Scientist: The target is a bacterial Peptidase P60, with this sequence: MKVLPGYGPGRSPSPGRDRAMASAESVRSALYDQLDAWRGVRYRPGGLSTSGVDCSGFVYLTFRRRFGIDLPRTTRRQAGSGRYVSRRHLQPGDLVFFKTGIFTRHVGIYIESGRFLHVSTKRGVMVSNLEDSYWRKRYWKAVRIPR

The starting minibinder is: HISLKFAILDVFKEMGQVEKLVVGALRRAGNYALARRFMGFLLRLARAVRRRDVRRLKAALRYSRRSARRHPRFARRFRRLARAIQQLIDRLEA

In silico complex, binder last:
Amino acid sequence: MKVLPGYGPGRSPSPGRDRAMASAESVRSALYDQLDAWRGVRYRPGGLSTSGVDCSGFVYLTFRRRFGIDLPRTTRRQAGSGRYVSRRHLQPGDLVFFKTGIFTRHVGIYIESGRFLHVSTKRGVMVSNLEDSYWRKRYWKAVRIPR
Amino acid sequence: HISLKFAILDVFKEMGQVEKLVVGALRRAGNYALARRFMGFLLRLARAVRRRDVRRLKAALRYSRRSARRHPRFARRFRRLARAIQQLIDRLEA
């Protein structure tokens, strides 16, 4: 999982040399670093900063900052931006989506052991667990972002 | 000049924000009656959007503007929803 495929002599990949999606360990480490940097930052609709951020905004910023990947800005477009992943095959960095209301959708980033990183409307940036009855009942799908 | 598809998606985006931030807040505060009224409104709006029913969309626009005035703590959410509804009406009447 940590192997960097495709390197040849004389090739100089730009920022992609440090693609942090190369191994599960590096992805988990980056996500925990992101948690430490953003812990408790409040939810704000449309927000894209530590003054306030929404769920898809946080995913967007995390992937750009930690993985060098530009995701679409909205939850709906993020839900269509990768291949389907079954719940049993979740890997660190997979996006997990929830239906939290009739018109409300939510997104987070899977870490490990049911844990996912997201922005709670009430508690801000935090880790929650897919086995929690609230999140389990509302689970919609997961996608894996192409590299 | 946004497309009809984007105007519809904007209305659903703002409806989601009202559900999350207005209805959610009212439920947490125990104001279930008002929460139910706003959910009922969102369901009627969704129907009007699906049917491209301009008369019902204009009624929803008035309801959103009135709700912004009557509920100052939620005014931003209802004004944004009203703007999205207006954009959709404008597109349908263009």
């Amino acid at each position: 999982m940590k192997v960097l495929p495709g390197y040849g002599p004389g090739r100089s990949p730009s920022p992609g040399r440090d693609r942090a999606m190369a191994s599960a360990e590096s992805v988990r480490s980056a996500l925990y670093d992101q948690l430490d940097a953003w812990r408790g930052v409040r939810y704000r609709p449309g927000g894209l900063s530590t003054s306030g951020v929404d769920c898809s905004g946080f995913v967007y910023l995390t992937f750009r900052r930690r993985f060098g990947i530009d995701l679409p800005r909205t939850t709906r477009r993020q839900a269509g931006s990768g291949r389907y992943v079954s719940r049993r095959h979740l890997q660190p960095g997979d996006l997990v989506f929830f239906k939290t209301g009739i018109f409300t959708r939510h997104v987070g980033i899977y870490i490990e052991s049911g844990r996912f990183l997201h922005v709670s409307t009430k508690r801000g940036v935090m880790v929650s667990n897919l086995e929690d009855s609230y999140w389990r009942k509302r689970y919609w799908k997961a996608v894996r972002i192409p590299r | 000049h946004i497309s009809l598809k984007f105007a519809i998606l904007d209305v659903f985006k703002e409806m989601g924000q009202v559900e999350k931030l207005v209805v959610g807040a009212l439920r947490r505060a125990g104001n279930y009656a008002l929460a139910r009224r706003f959910m009922g409104f969102l369901l009627r709006l969704a129907r009007a959007v699906r049917r491209r029913d301009v008369r019902r969309l204009k009624a929803a626009l008035r309801y959103s503007r009135r709700s912004a005035r009557r509920h100052p703590r939620f005014a931003r959410r209802f004004r944004r929803l009203a703007r999205a509804i207006q954009q959709l009406i404008d597109r349908l009447e263009a």

Colleague: Every structure and outcome here is a computed prediction, and none is a laboratory measurement.

Scientist: The first mutant is E19V, in the binder's first helix. Glu19 lies against the target loop of Gly101, Ile102 and Phe103. It hydrogen bonds to the backbone of Ile102, Phe103 and Thr104, and also to the Thr104 side chain. What happens with valine?

Colleague: The replacement is computed to be unfavorable, and the mutant cannot be placed on the target with confidence. A carboxylate can accept hydrogen bonds from a run of backbone NH groups, which valine cannot, so the loop probably loses its anchor. The starting sequence remains the working design.

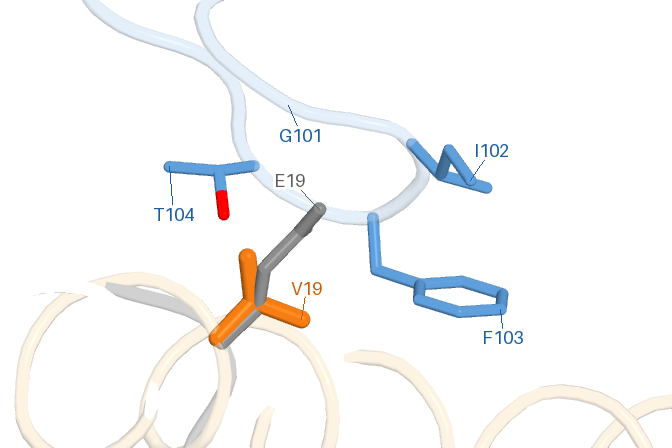
E19V laid onto the earlier pose beside target Gly101 to Thr104, with the old side chain gray, the new one orange and target residues blue. These views use one predicted model apiece and draw its polar contacts as dashes; the text counts only contacts that most of the models share.

Scientist: Next door is K20H. The binder's Lys20 touches target Tyr43 and Thr104.

Colleague: That one is computed to be strongly favorable and becomes the working design. His20 keeps Thr104 and exchanges Tyr43 for target Thr121. Elsewhere, binder Asp10 gains a salt bridge with target Arg77 and binder Phe12 meets target Arg76, while the binder's own Arg77 leaves target Pro45. A shorter, mostly neutral side chain may let the helix settle better against this arginine-bearing surface.

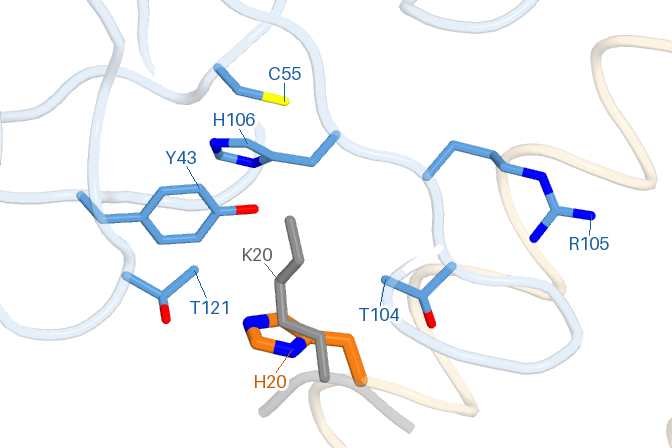
K20H with target Tyr43, Cys55, Thr104, Arg105, His106 and Thr121.

Scientist: What about F6N together with L43I? Binder Phe6, in the first helix, rests against target Arg77, and binder Leu43, in the second, against target Phe103.

Colleague: The pair is computed to be favorable, so both enter the working design. Asn6 and Ile43 keep the same partners, which leaves the gain unexplained by contacts. Asparagine is a plausible polar neighbor for arginine, and isoleucine stays hydrophobic beside the ring, but neither can be credited separately.

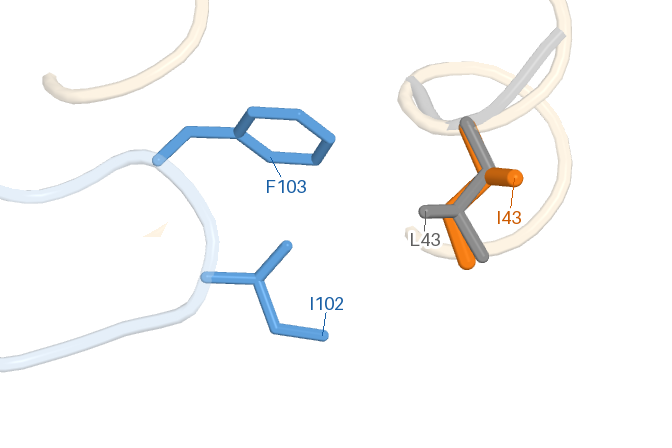
L43I with target Ile102 and Phe103.

Scientist: Further along the second helix, Ala46 also touches target Phe103. How does A46I fare?

Colleague: It is computed to be very unfavorable, with no reliable bound arrangement. Phe103 is already surrounded by binder Phe12, Met15, Leu42 and Ile43. Alanine's methyl group probably leaves room for the ring that a bulky, branched side chain would take away. Ala46 stays.

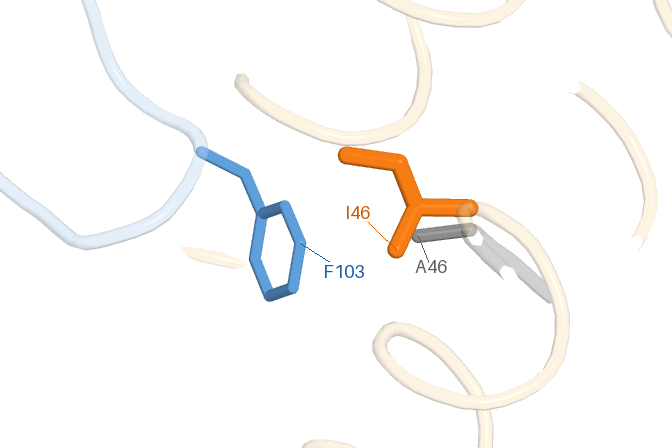
A46I with target Phe103.

Scientist: Back in the first helix, E19D keeps the charge of the glutamate that hydrogen bonds to the target's Ile102 to Thr104 stretch.

Colleague: Aspartate is computed to be strongly unfavorable, and the position of the binder becomes uncertain. Charge alone is evidently not enough. With one methylene fewer, the carboxylate likely cannot reach the loop while the helix holds its place. The working design keeps glutamate.

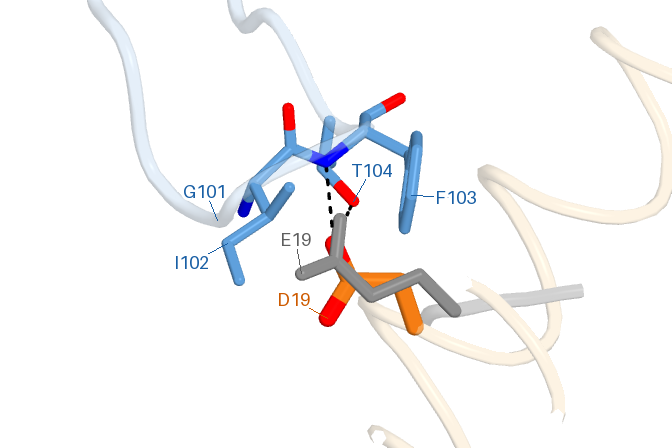
E19D with target Gly101, Ile102, Phe103 and Thr104.

Scientist: One turn earlier, binder Gly16 makes a backbone hydrogen bond to target Thr104. What does G16V do?

Colleague: The computed effect is highly unfavorable, and no dependable complex emerges. Glycine is usually a poor helix former, but here its lack of a side chain seems to let the helix come right up to the target. Valine would be expected to push them apart, so it is dropped.

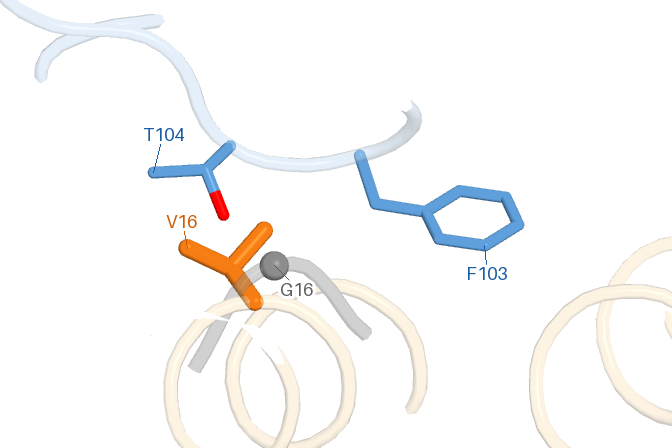
G16V with target Phe103 and Thr104.

Scientist: Then G16N with L42V. That changes the same glycine by target Thr104, plus the second-helix leucine that touches target Phe103.

Colleague: Together they are computed to be very unfavorable, again without a trustworthy placement, and neither is kept. Asparagine may crowd Thr104, in line with the valine result at position 16. Shortening Leu42 could also loosen the fit around Phe103. This mutant cannot separate those explanations.

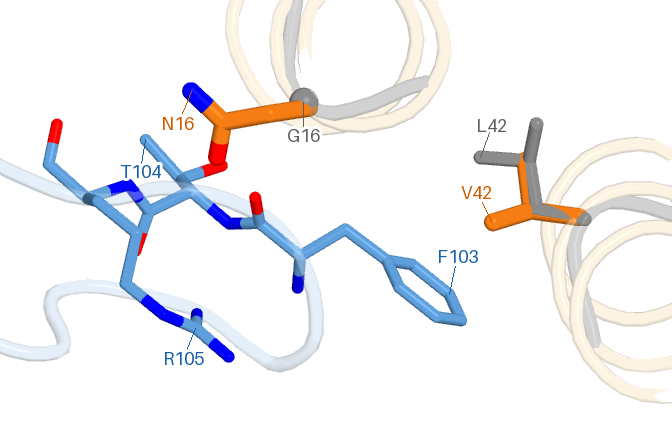
G16N and L42V laid onto the earlier pose, with target Phe103, Thr104 and Arg105.

Scientist: Gln17, in the binder's first helix, only grazes target Tyr43 and Pro45. What comes of Q17F?

Colleague: It is computed to be roughly neutral. Phe17 does settle against Pro45, a common pairing for an aromatic ring, but that brings no clear benefit. The position probably lies at the rim of the interface, where added contact counts for little. Gln17 remains.

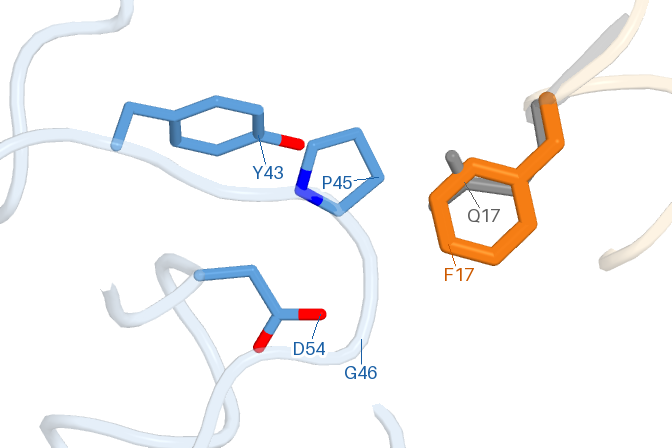
Q17F with target Tyr43, Pro45, Gly46 and Asp54.

Scientist: Leu9, in the same helix, has only slight contact with target Arg76 and Arg77. And L9P?

Colleague: Proline there is computed to be sharply unfavorable, and it is not carried forward. Pro9 still brushes Arg76, so the small change in contacts hardly explains the result. More likely proline, which lacks a backbone NH, distorts the helix that presents most of the interface.

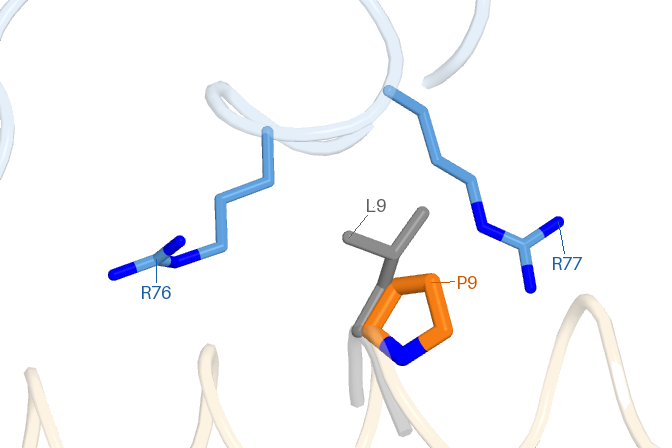
L9P with target Arg76 and Arg77.

Scientist: In the second helix, binder Met39 lies against target Ile102 and Phe103. How about M39L?

Colleague: The computed outcome is essentially unchanged. Leu39 retains Ile102 and lets go of Phe103. Presumably another hydrophobic side chain of similar size serves here, with neighboring binder residues still covering the ring. The working design keeps methionine.

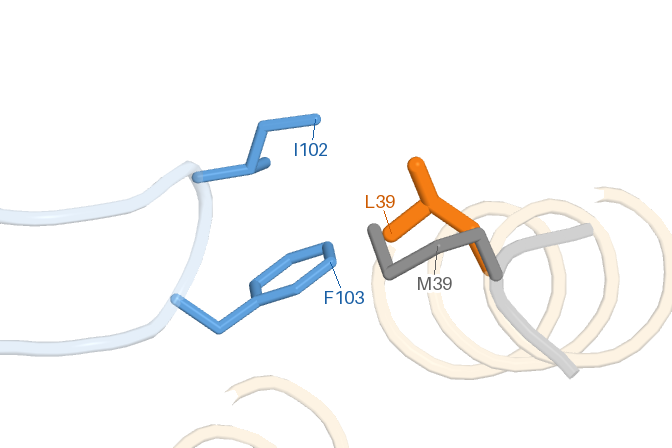
M39L with target Ile102 and Phe103.

Scientist: K13E reverses a charge in the binder's first helix, where Lys13 touches target Thr74.

Colleague: This replacement is computed to be highly favorable and joins the working design. Glu13 keeps Thr74, adds contact with target Arg76, and hydrogen bonds to the backbone of target Thr75 and Arg76. Binder Leu9 now rests on Arg76 as well, while binder Glu19 loses its packing with Phe103 but keeps its hydrogen bonds. The gain could come from the new bonds, or from removing a positive charge near the target's Arg76 and Arg77.

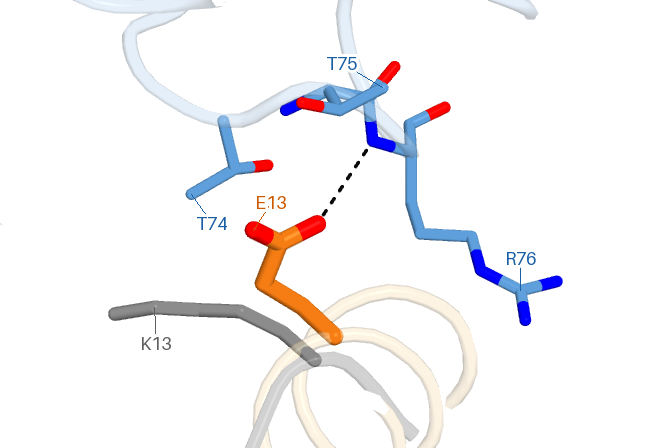
K13E with target Thr74, Thr75 and Arg76.

Scientist: E13F then puts an aromatic ring in place of that glutamate, with its Thr74 and Arg76 contacts and its bonds to the target backbone.

Colleague: Phenylalanine is computed to be about as good, so Glu13 stays. Phe13 touches Thr74 and Arg76 without the hydrogen bonds, which shows they are not indispensable in these predictions. Both residues remove lysine's positive charge and reach Arg76, and that may be what matters. Packing by the ring could also make up for the lost bonds.

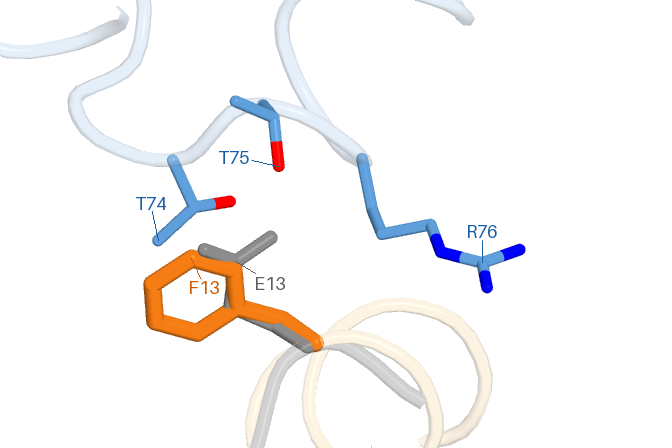
E13F with target Thr74, Thr75 and Arg76.

Scientist: What about N6R with E19K? Binder Asn6 touches target Arg77, and binder Glu19 holds the target loop from Gly101 to Thr104.

Colleague: The combination is computed to be strongly unfavorable, leaving the binder with no well-defined position, and both are discarded. Lysine cannot accept hydrogen bonds from the loop's NH groups, and Arg6 may be repelled by Arg77. The earlier results at position 19 make lysine a likely cause, though neither replacement is isolated here.

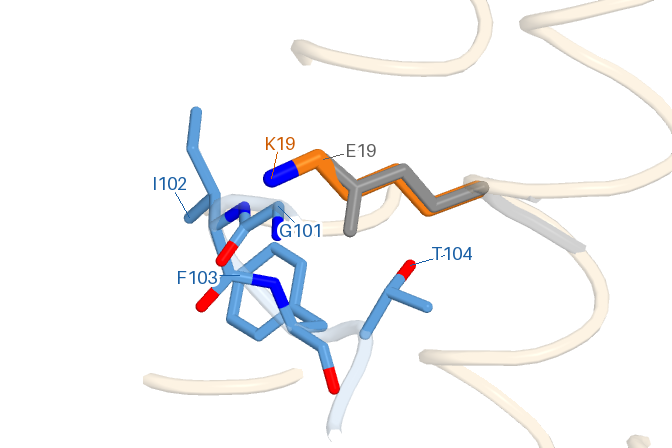
E19K laid onto the earlier pose, with target Gly101, Ile102, Phe103 and Thr104.

Scientist: E19M offers a side chain of similar length to the glutamate, which touches target Gly101 and Ile102 and hydrogen bonds along that loop.

Colleague: Methionine is computed to be unfavorable by a wide margin. Met19 lies against Ile102 and Phe103, but the hydrogen bonds are gone. Binder Phe12 also loses Phe103, and binder Glu13 loses its bond to the Thr75 backbone and its packing with Arg76. Hydrophobic contact apparently cannot stand in for the carboxylate, so the working design is unchanged.

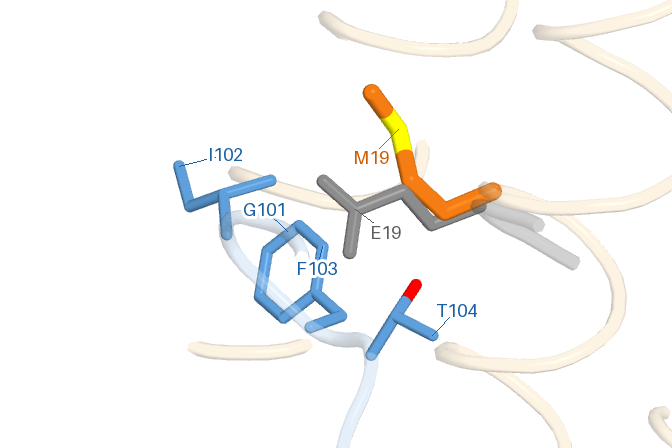
E19M with target Gly101, Ile102, Phe103 and Thr104.

Scientist: And E19A, which trims that same loop-bonding glutamate to a methyl group?

Colleague: The computed result is very unfavorable, and glutamate stays. Ala19 touches only target Phe103. Once more binder Phe12 loses Phe103 and binder Glu13 loses its bond to Thr75. Alanine suits a helix and is unlikely to clash, so the missing hydrogen bonds are the probable cause. They seem to position the helix well beyond residue 19.

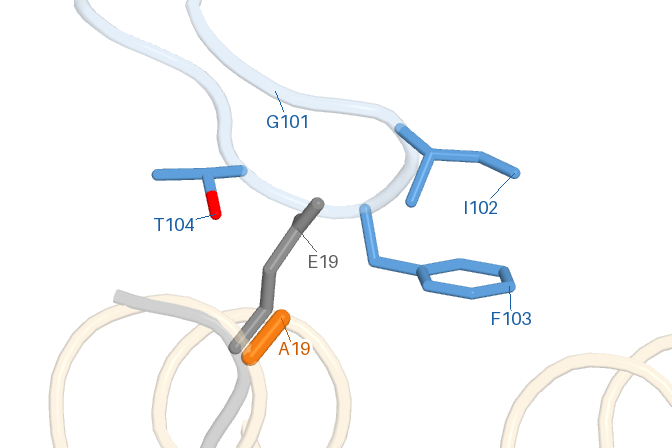
E19A with target Gly101, Ile102, Phe103 and Thr104.

Scientist: Which design is best overall?

Colleague: The one carrying F6N, K13E, K20H and L43I. It is computed to be far more favorable than the start, with a confidently predicted interface: HISLKNAILDVFEEMGQVEHLVVGALRRAGNYALARRFMGFLIRLARAVRRRDVRRLKAALRYSRRSARRHPRFARRFRRLARAIQQLIDRLEA

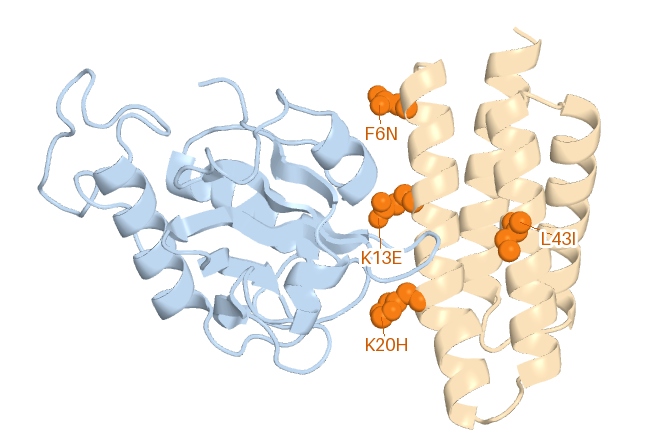
The whole final complex, with the target pale blue, the binder pale orange and the side chains that differ from the start as orange spheres.

Scientist: So what does this target want from a binder?

Colleague: The predictions favor glutamate at binder position 19, with the reach and chemistry to hydrogen bond to the target's Ile102 to Thr104 loop, and glycine at 16 for a close approach to Thr104. Target Phe103 sits in a hydrophobic pocket of binder Phe12, Met15, Met39, Leu42, Ile43 and Ala46, where 39 tolerates leucine and 46 seems to need to stay small. Histidine is preferred to lysine at 20. Facing target Thr74 to Arg77, glutamate or phenylalanine suits position 13, and binder Asp10 supplies a salt bridge to Arg77.

They argue against replacing Glu19, even with aspartate, against adding bulk at 16 or 46, against lysine at 13, and against proline within the first helix.